Interviewer: The target is a four helix bundle protein. Which part of its surface does this 72-residue minibinder cover?

Target: MAETELQVILKSMELAEHTLRLTSNCNHYPKKYRFSLVDKMQNKCLGIYESLMEANRTDIRNYKRDRLELQTKAITYCDEMLFYIELSMKLNIINTKSMEYWSKMVKDIKHMAIAWRKKDKDR

Starting binder: MRRVFRIILRMYRGGVPLARAVRDPRLRSAFVREMLKIFRRLYADVKREVNDREQLDEIEAAIRELEEAERS

Computed backbone of the complex, before any changes:
């Protein structure tokens, strides 16, 4: 088990924490967005974490394809999360600085997951 | 708030078995310490807003399991 795999999982947990703090704040996310935008964002950040965690636990020797698919799923969820973060800014729910910080967290995870997938693909 | 609590527990359910699977004690301890920081911060927020003793007990139990996993 590589240290970098644990680090990307930790970063996804930090993203989930940040997302929960922002999306549970009624001063930012009005109740009308709870079952649409908020719900989708919370599910996507959990999806990132769970996909990465499951990939780490999937044996590369016997289940390489499944492991690579889980990493791709996490990368896809990152792209979806980036879309929802930008939408939140366009709807004036969060400001540009908040959007940039939140997006940076997601982009860092995405880039680490891409690098991890490339490394596993060549094994 | 019930949804936030459920999300926290889902993160825990994946993290504890993962921590126990890390064979290198130094790497395991570092990983668990970082997870505990996240859980403790989230617990502090939930504790301020949640008056459900059962839900708080579940998070506290999760924290204790992580602490035990660190020592194993």
């Amino acid at each position: 088990m590589a240290e970098t795999e644990l680090q990307v999982i930790l970063k996804s947990m930090e993203l989930a924490e940040h997302t929960l703090r922002l999306t549970s704040n009624c001063n930012h996310y009005p109740k009308k967005y709870r079952f649409s935008l908020v719900d989708k964002m919370q599910n996507k950040c959990l999806g990132i974490y769970e996909s990465l965690m499951e990939a780490n636990r999937t044996d590369i020797r016997n289940y390489k394809r499944d492991r690579l698919e889980l990493q791709t799923k996490a990368i896809t969820y990152c792209d979806e999360m980036l879309f929802y973060i930008e939408l939140s800014m366009k709807l004036n729910i969060i400001n540009t600085k908040s959007m940039e910080y939140w997006s940076k967290m997601v982009k860092d995870i995405k880039h680490m997951a891409i690098a991890w997938r490339k490394k596993d693909k060549d094994r | 708030m019930r949804r936030v609590f459920r999300i926290i527990l889902r993160m825990y359910r994946g993290g504890v078995p993962l921590a126990r699977a890390v064979r290198d004690p130094r790497l395991r301890s570092a990983f668990v310490r970082e997870m505990l920081k996240i859980f403790r911060r989230l617990y502090a927020d939930v504790k301020r807003e949640v008056n459900d003793r059962e839900q708080l007990d579940e998070i506290e139990a999760a924290i204790r399991e992580l602490e035990e996993a660190e020592r194993s």

Designer: A hydrophobic strip including target L6, L10, M13, L20 and L46, bordered by charged E17, R21, D39 and E50. The binder's first two helices lie along it. All structures and binding effects here are computed, not measured. Each round is compared with the parent, the best design so far.

Interviewer: True or false: R3D with M35Y would outperform the parent.

Designer: False, it is predicted to underperform. Binder R3 forms a salt bridge with target D39 and hydrogen bonds to Q42 and N43; aspartate loses these. Binder Y35 adds a hydrogen bond to target Y49, but binder G15 loses its own. Either mutation could be responsible.

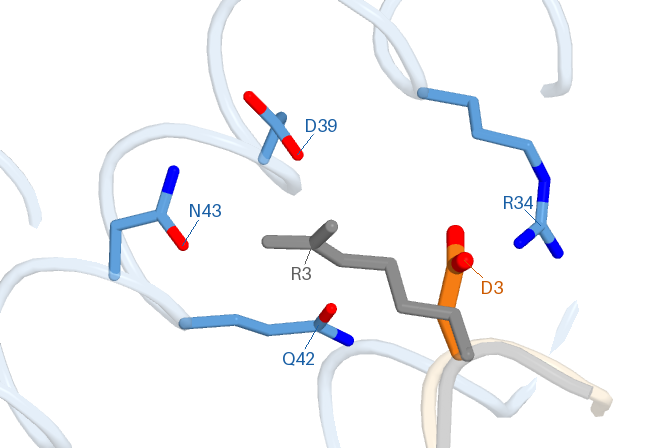
R3D near target R34, D39, Q42 and N43, with the old side chain gray, the new one orange and target residues blue. These views use one predicted model apiece and draw its polar contacts as dashes; some don't hold up in repeat predictions, and the text doesn't count them.

Interviewer: Is P17D with F31W favourable or unfavourable?

Designer: Neither; the prediction looks neutral. Binder D17 pairs with target R57, and the larger ring at binder position 31 extends from target L6 and L10 to I9 and M13. The added contacts bring no evident benefit.

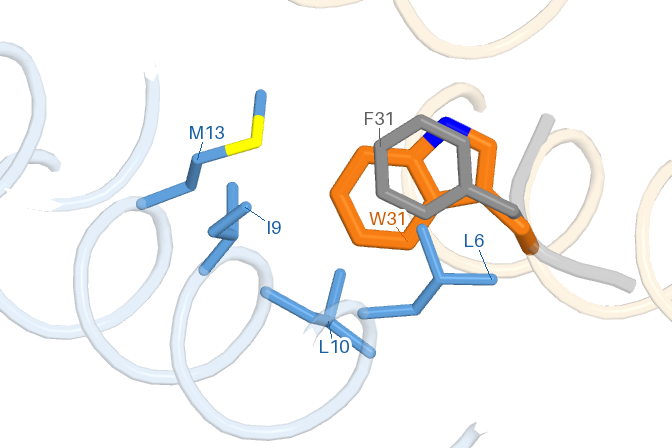
F31W beside target L6, I9, L10 and M13.

Interviewer: Does Q55R with A61R enhance binding?

Designer: Yes, it enhances predicted binding. Both positions sit in the binder's third helix, without lasting target contact before or after, so the contacts don't explain the gain. Both mutations carry forward.

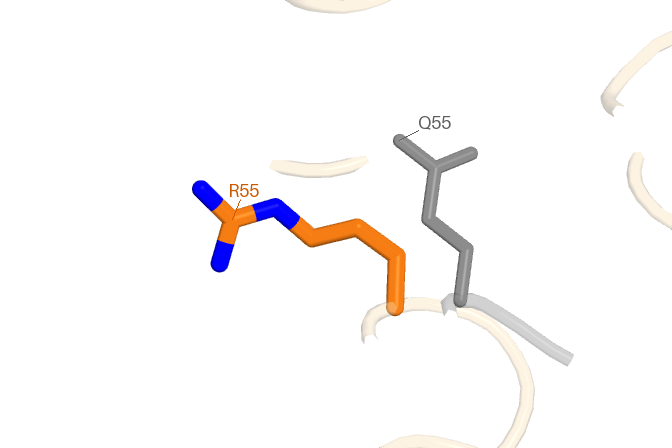
Q55R, with no target residue close enough to draw.

Interviewer: Can R10T be regarded as beneficial?

Designer: No, it is computed to be inconsequential. On the binder's first helix, threonine still touches target L46 and E50 but gives up arginine's salt bridge to E50, suggesting that bridge is dispensable.

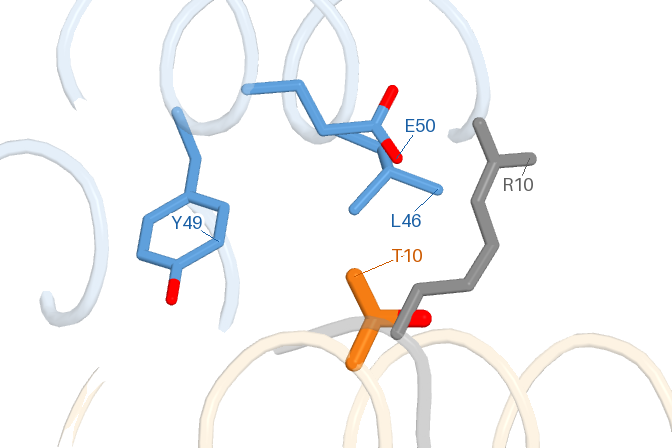
R10T beside target L46, Y49 and E50.

Interviewer: I only have budget for improvements. Does E34S with R41Y qualify?

Designer: It doesn't; predicted binding drops sharply. In the binder's second helix, serine at 34 removes a like charge near target E14 and touches M13 instead of L10. Binder Y41 rests against target R21, sacrificing arginine's salt bridge to E17. That loss may outweigh any relief from repulsion.

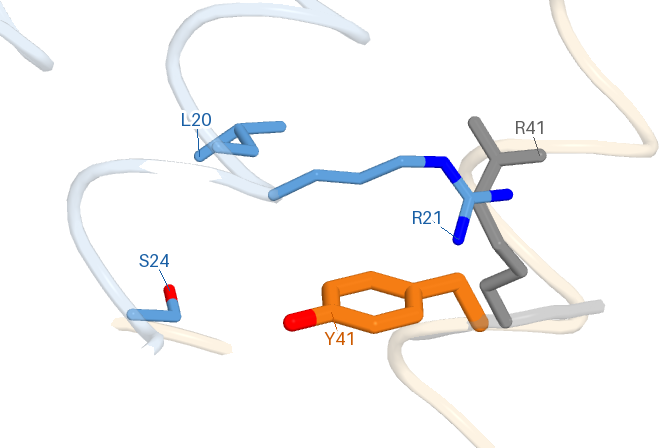
R41Y near target L20, R21 and S24, with the old binder laid onto the new pose.

Interviewer: True or false: R10A would outperform the parent.

Designer: True, it is predicted to bind better, and it carries forward. Alanine gives up target L46 and E50, while binder F5, I8 and Y12 gain contact with target R21, E17 and M13, respectively. Since threonine also removes the salt bridge without benefit, alanine's small size or preference for helices may be what helps.

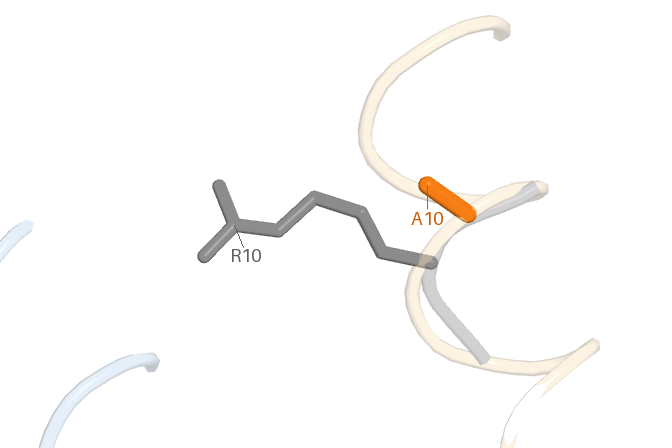
R10A, with the old binder laid onto the new pose and no target residue close enough to draw.

Interviewer: State whether V4R with I8A is favourable or unfavourable.

Designer: Strongly unfavourable, by prediction. Binder R4 keeps valine's contact with target L20 and adds a hydrogen bond to S24, but binder A8 no longer reaches target E17. Binder F5 and Y12 lose contacts too, so the first helix may fit less snugly.

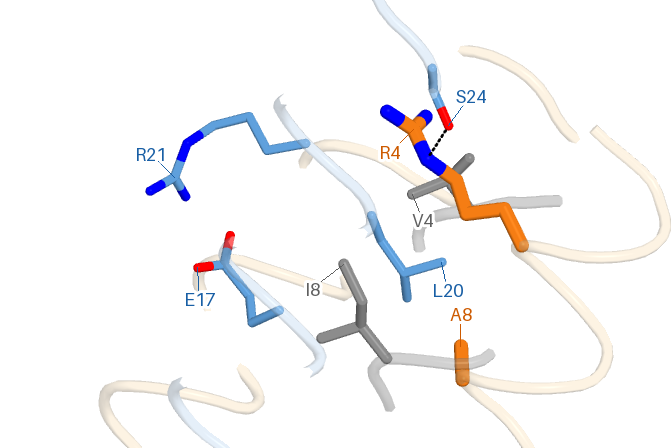
V4R and I8A near target E17, L20, R21 and S24.

Interviewer: Does R41H with L42Q enhance binding?

Designer: No, it greatly reduces predicted binding. In the parent, binder R41 pairs with target E17, and binder L42 grazes target R21. The variant cannot be placed reliably on the target, so blaming a lost salt bridge is only an inference.

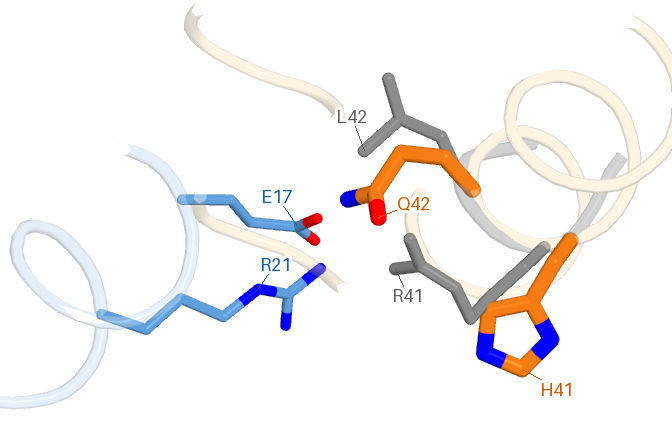
R41H and L42Q near target E17 and R21, with the variant laid onto the parent's pose.

Interviewer: Can L18M with F31M be considered beneficial?

Designer: No, it is modelled as highly detrimental. Binder M18 keeps target L6 and I9 but trades M1 for M53, while binder M31 still meets target L6. The binder shifts and loses packing through F5, I8 and Y12. Flexible methionines may anchor it less well than leucine and phenylalanine.

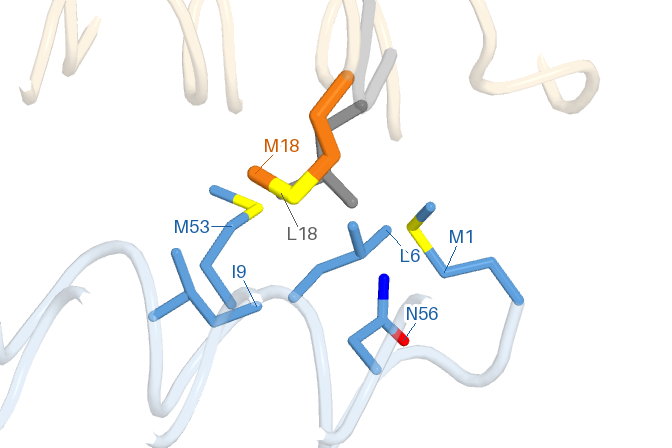
L18M among target M1, L6, I9, M53 and N56.

Interviewer: Does F31H with R41Y earn a place in my budget?

Designer: It doesn't; expected binding falls steeply. Binder H31 keeps target L6, adding a hydrogen bond to its backbone and contact with L10. Binder Y41 exchanges the salt bridge with target E17 for a hydrogen bond to S24, and the binder moves. The new bonds seem poor substitutes for a charge pair and a nonpolar ring.

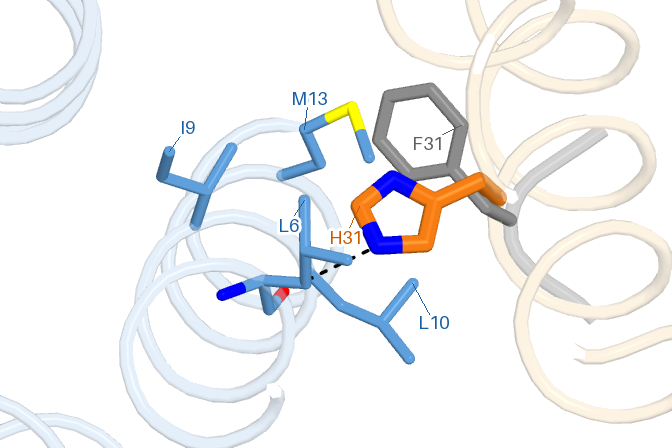
F31H near target L6, I9, L10 and M13, with the old binder laid onto the new pose.

Interviewer: True or false: M35T with R41H would outperform the parent.

Designer: False, it is predicted to underperform by a wide margin. Binder position 35 only brushes target L10 and M13 either way. Binder H41 hydrogen bonds to target E17, but histidine is mostly uncharged and the salt bridge disappears. That points to arginine's charge, though the threonine could contribute.

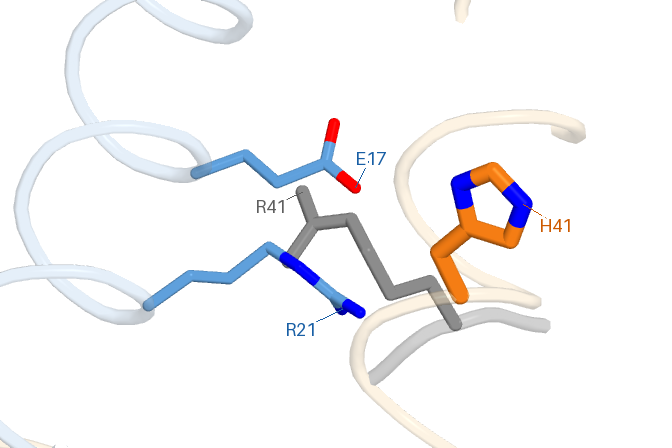
R41H near target E17 and R21, with the old binder laid onto the new pose.

Interviewer: Is Y12K with L18Q favourable or unfavourable?

Designer: Very unfavourable in the prediction. Binder K12 makes a salt bridge with target E17, replacing tyrosine's hydrogen bond, but loses target M13. Binder Q18 leaves target M1, L6 and I9 for M53 and R57. A polar amide probably suits that greasy patch poorly.

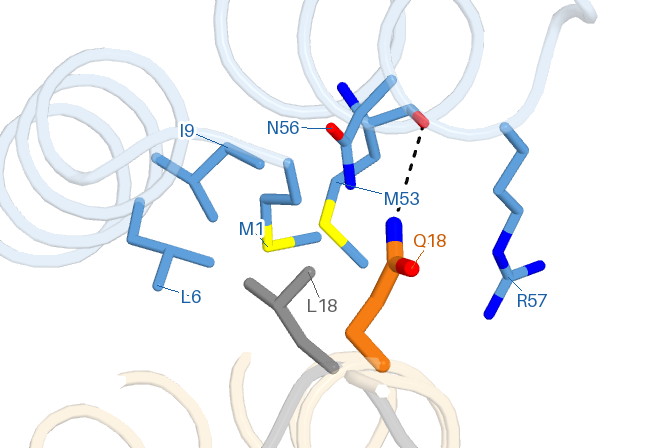
L18Q with target M1, L6, I9, M53, N56 and R57.

Interviewer: Does L18M with I38P enhance binding?

Designer: No, it reduces computed binding. Binder M18 keeps target I9 but swaps M1 and L6 for M53 and R57. Binder P38 sits against target M13, E14 and E17, where isoleucine only skims L10 and E14. Proline lacks a backbone amide hydrogen, however, and may strain the second helix.

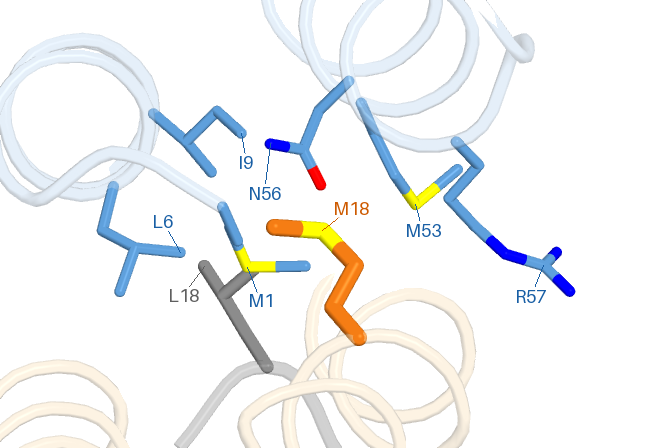
L18M with target M1, L6, I9, M53, N56 and R57.

Interviewer: Can Y12L with V32A be regarded as beneficial?

Designer: Yes, it is predicted to be beneficial, and both mutations carry forward. Leucine drops tyrosine's contacts with target M13 and E17, and binder position 32 has no persistent contact either way. The binder shifts, and its R3 regains target D39 and Q42. That repositioning may help, but those bonds also return in poorer variants, and neither mutation can be credited alone.

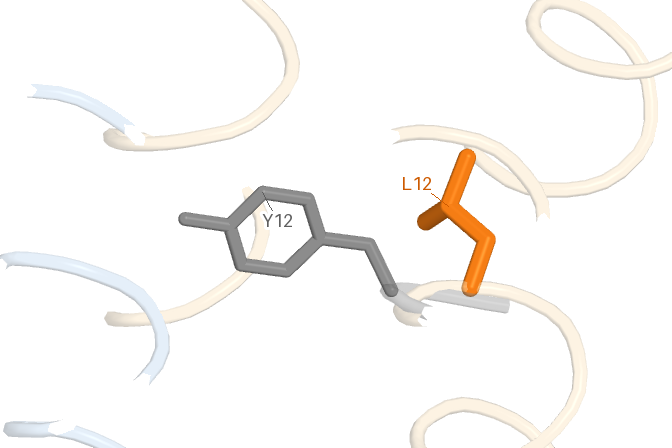
Y12L, with the old binder laid onto the new pose and no target residue close enough to draw.

Interviewer: Does A62S with I63L qualify for my budget?

Designer: It doesn't; predicted binding is flat. Both third-helix positions stay off the target before and after.

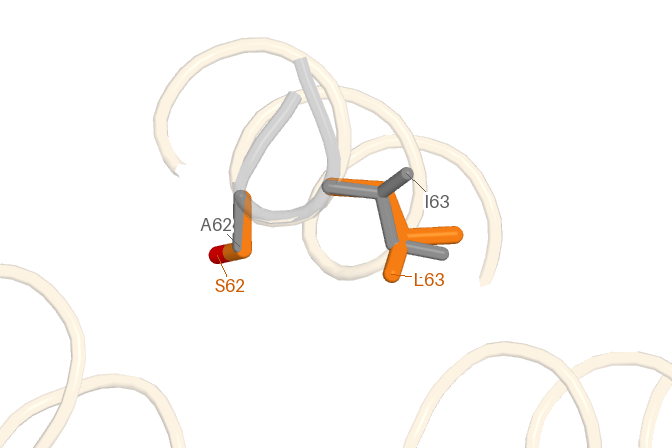
A62S and I63L, with no target residue close enough to draw.

Interviewer: True or false: A10S would outperform the parent.

Designer: False, the two are expected to tie. Like alanine, serine only grazes target L46, Y49 and E50, and its hydroxyl finds no steady partner there.

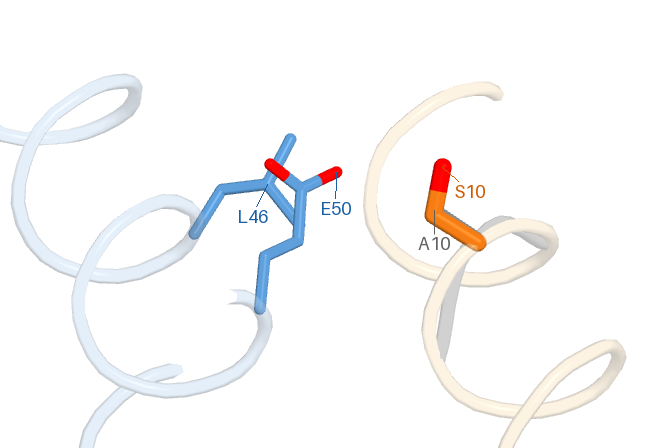
A10S beside target L46 and E50.

Interviewer: State whether F5I with A10I is favourable or unfavourable.

Designer: Neither; it is modelled as neutral. Binder position 5 stays out of contact, while binder I10 settles against target L46 and E50, which alanine hardly reaches. A larger side chain apparently fits in this parent, so small size is no general rule there.

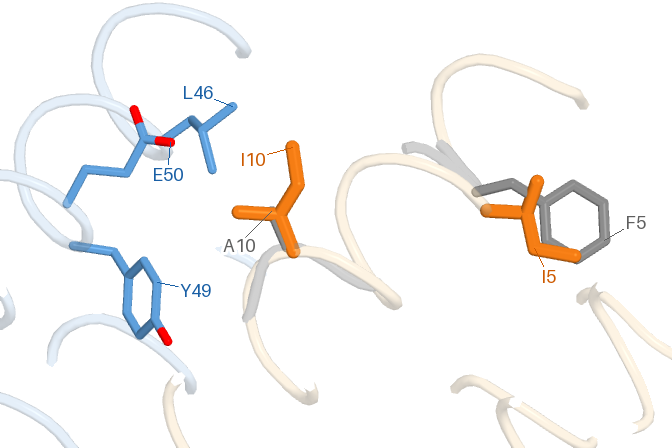
A10I and F5I, with target L46, Y49 and E50.

Interviewer: Which design comes out best?

Designer: The one carrying R10A, Y12L, V32A, Q55R and A61R. It is predicted to bind far better than the start, with a confidently modelled interface.

Its sequence: MRRVFRIILAMLRGGVPLARAVRDPRLRSAFAREMLKIFRRLYADVKREVNDRERLDEIERAIRELEEAERS

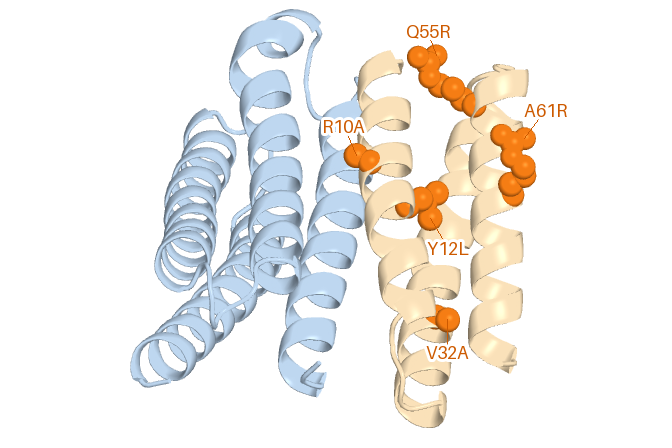
The whole final complex, with the target pale blue, the binder pale orange and side chains that differ from the start as orange spheres.

Interviewer: What does this target want from a binder?

Designer: The predictions favor a nonpolar centre with matched charges at its edges. Binder L18 and F31 cover the patch around target L6. Binder M11, M35, I38 and F39 surround target M13, and binder V4 and I7 cover target L20. At the rim, binder R3, R41 and D45 pair with target D39, E17 and R21, respectively.

They favor keeping the binder's leucine at 18 and arginine at 41: every variant replacing either fares worse, though always alongside another mutation. With the same caveat, they discourage an acid at 3 and proline at 38. Binder position 10 needs no salt bridge; alanine improves on arginine, and serine or isoleucine appears tolerated in its place. Extra contacts alone are a poor guide, since the predicted gains come from side chains that end up touching the target little or not at all.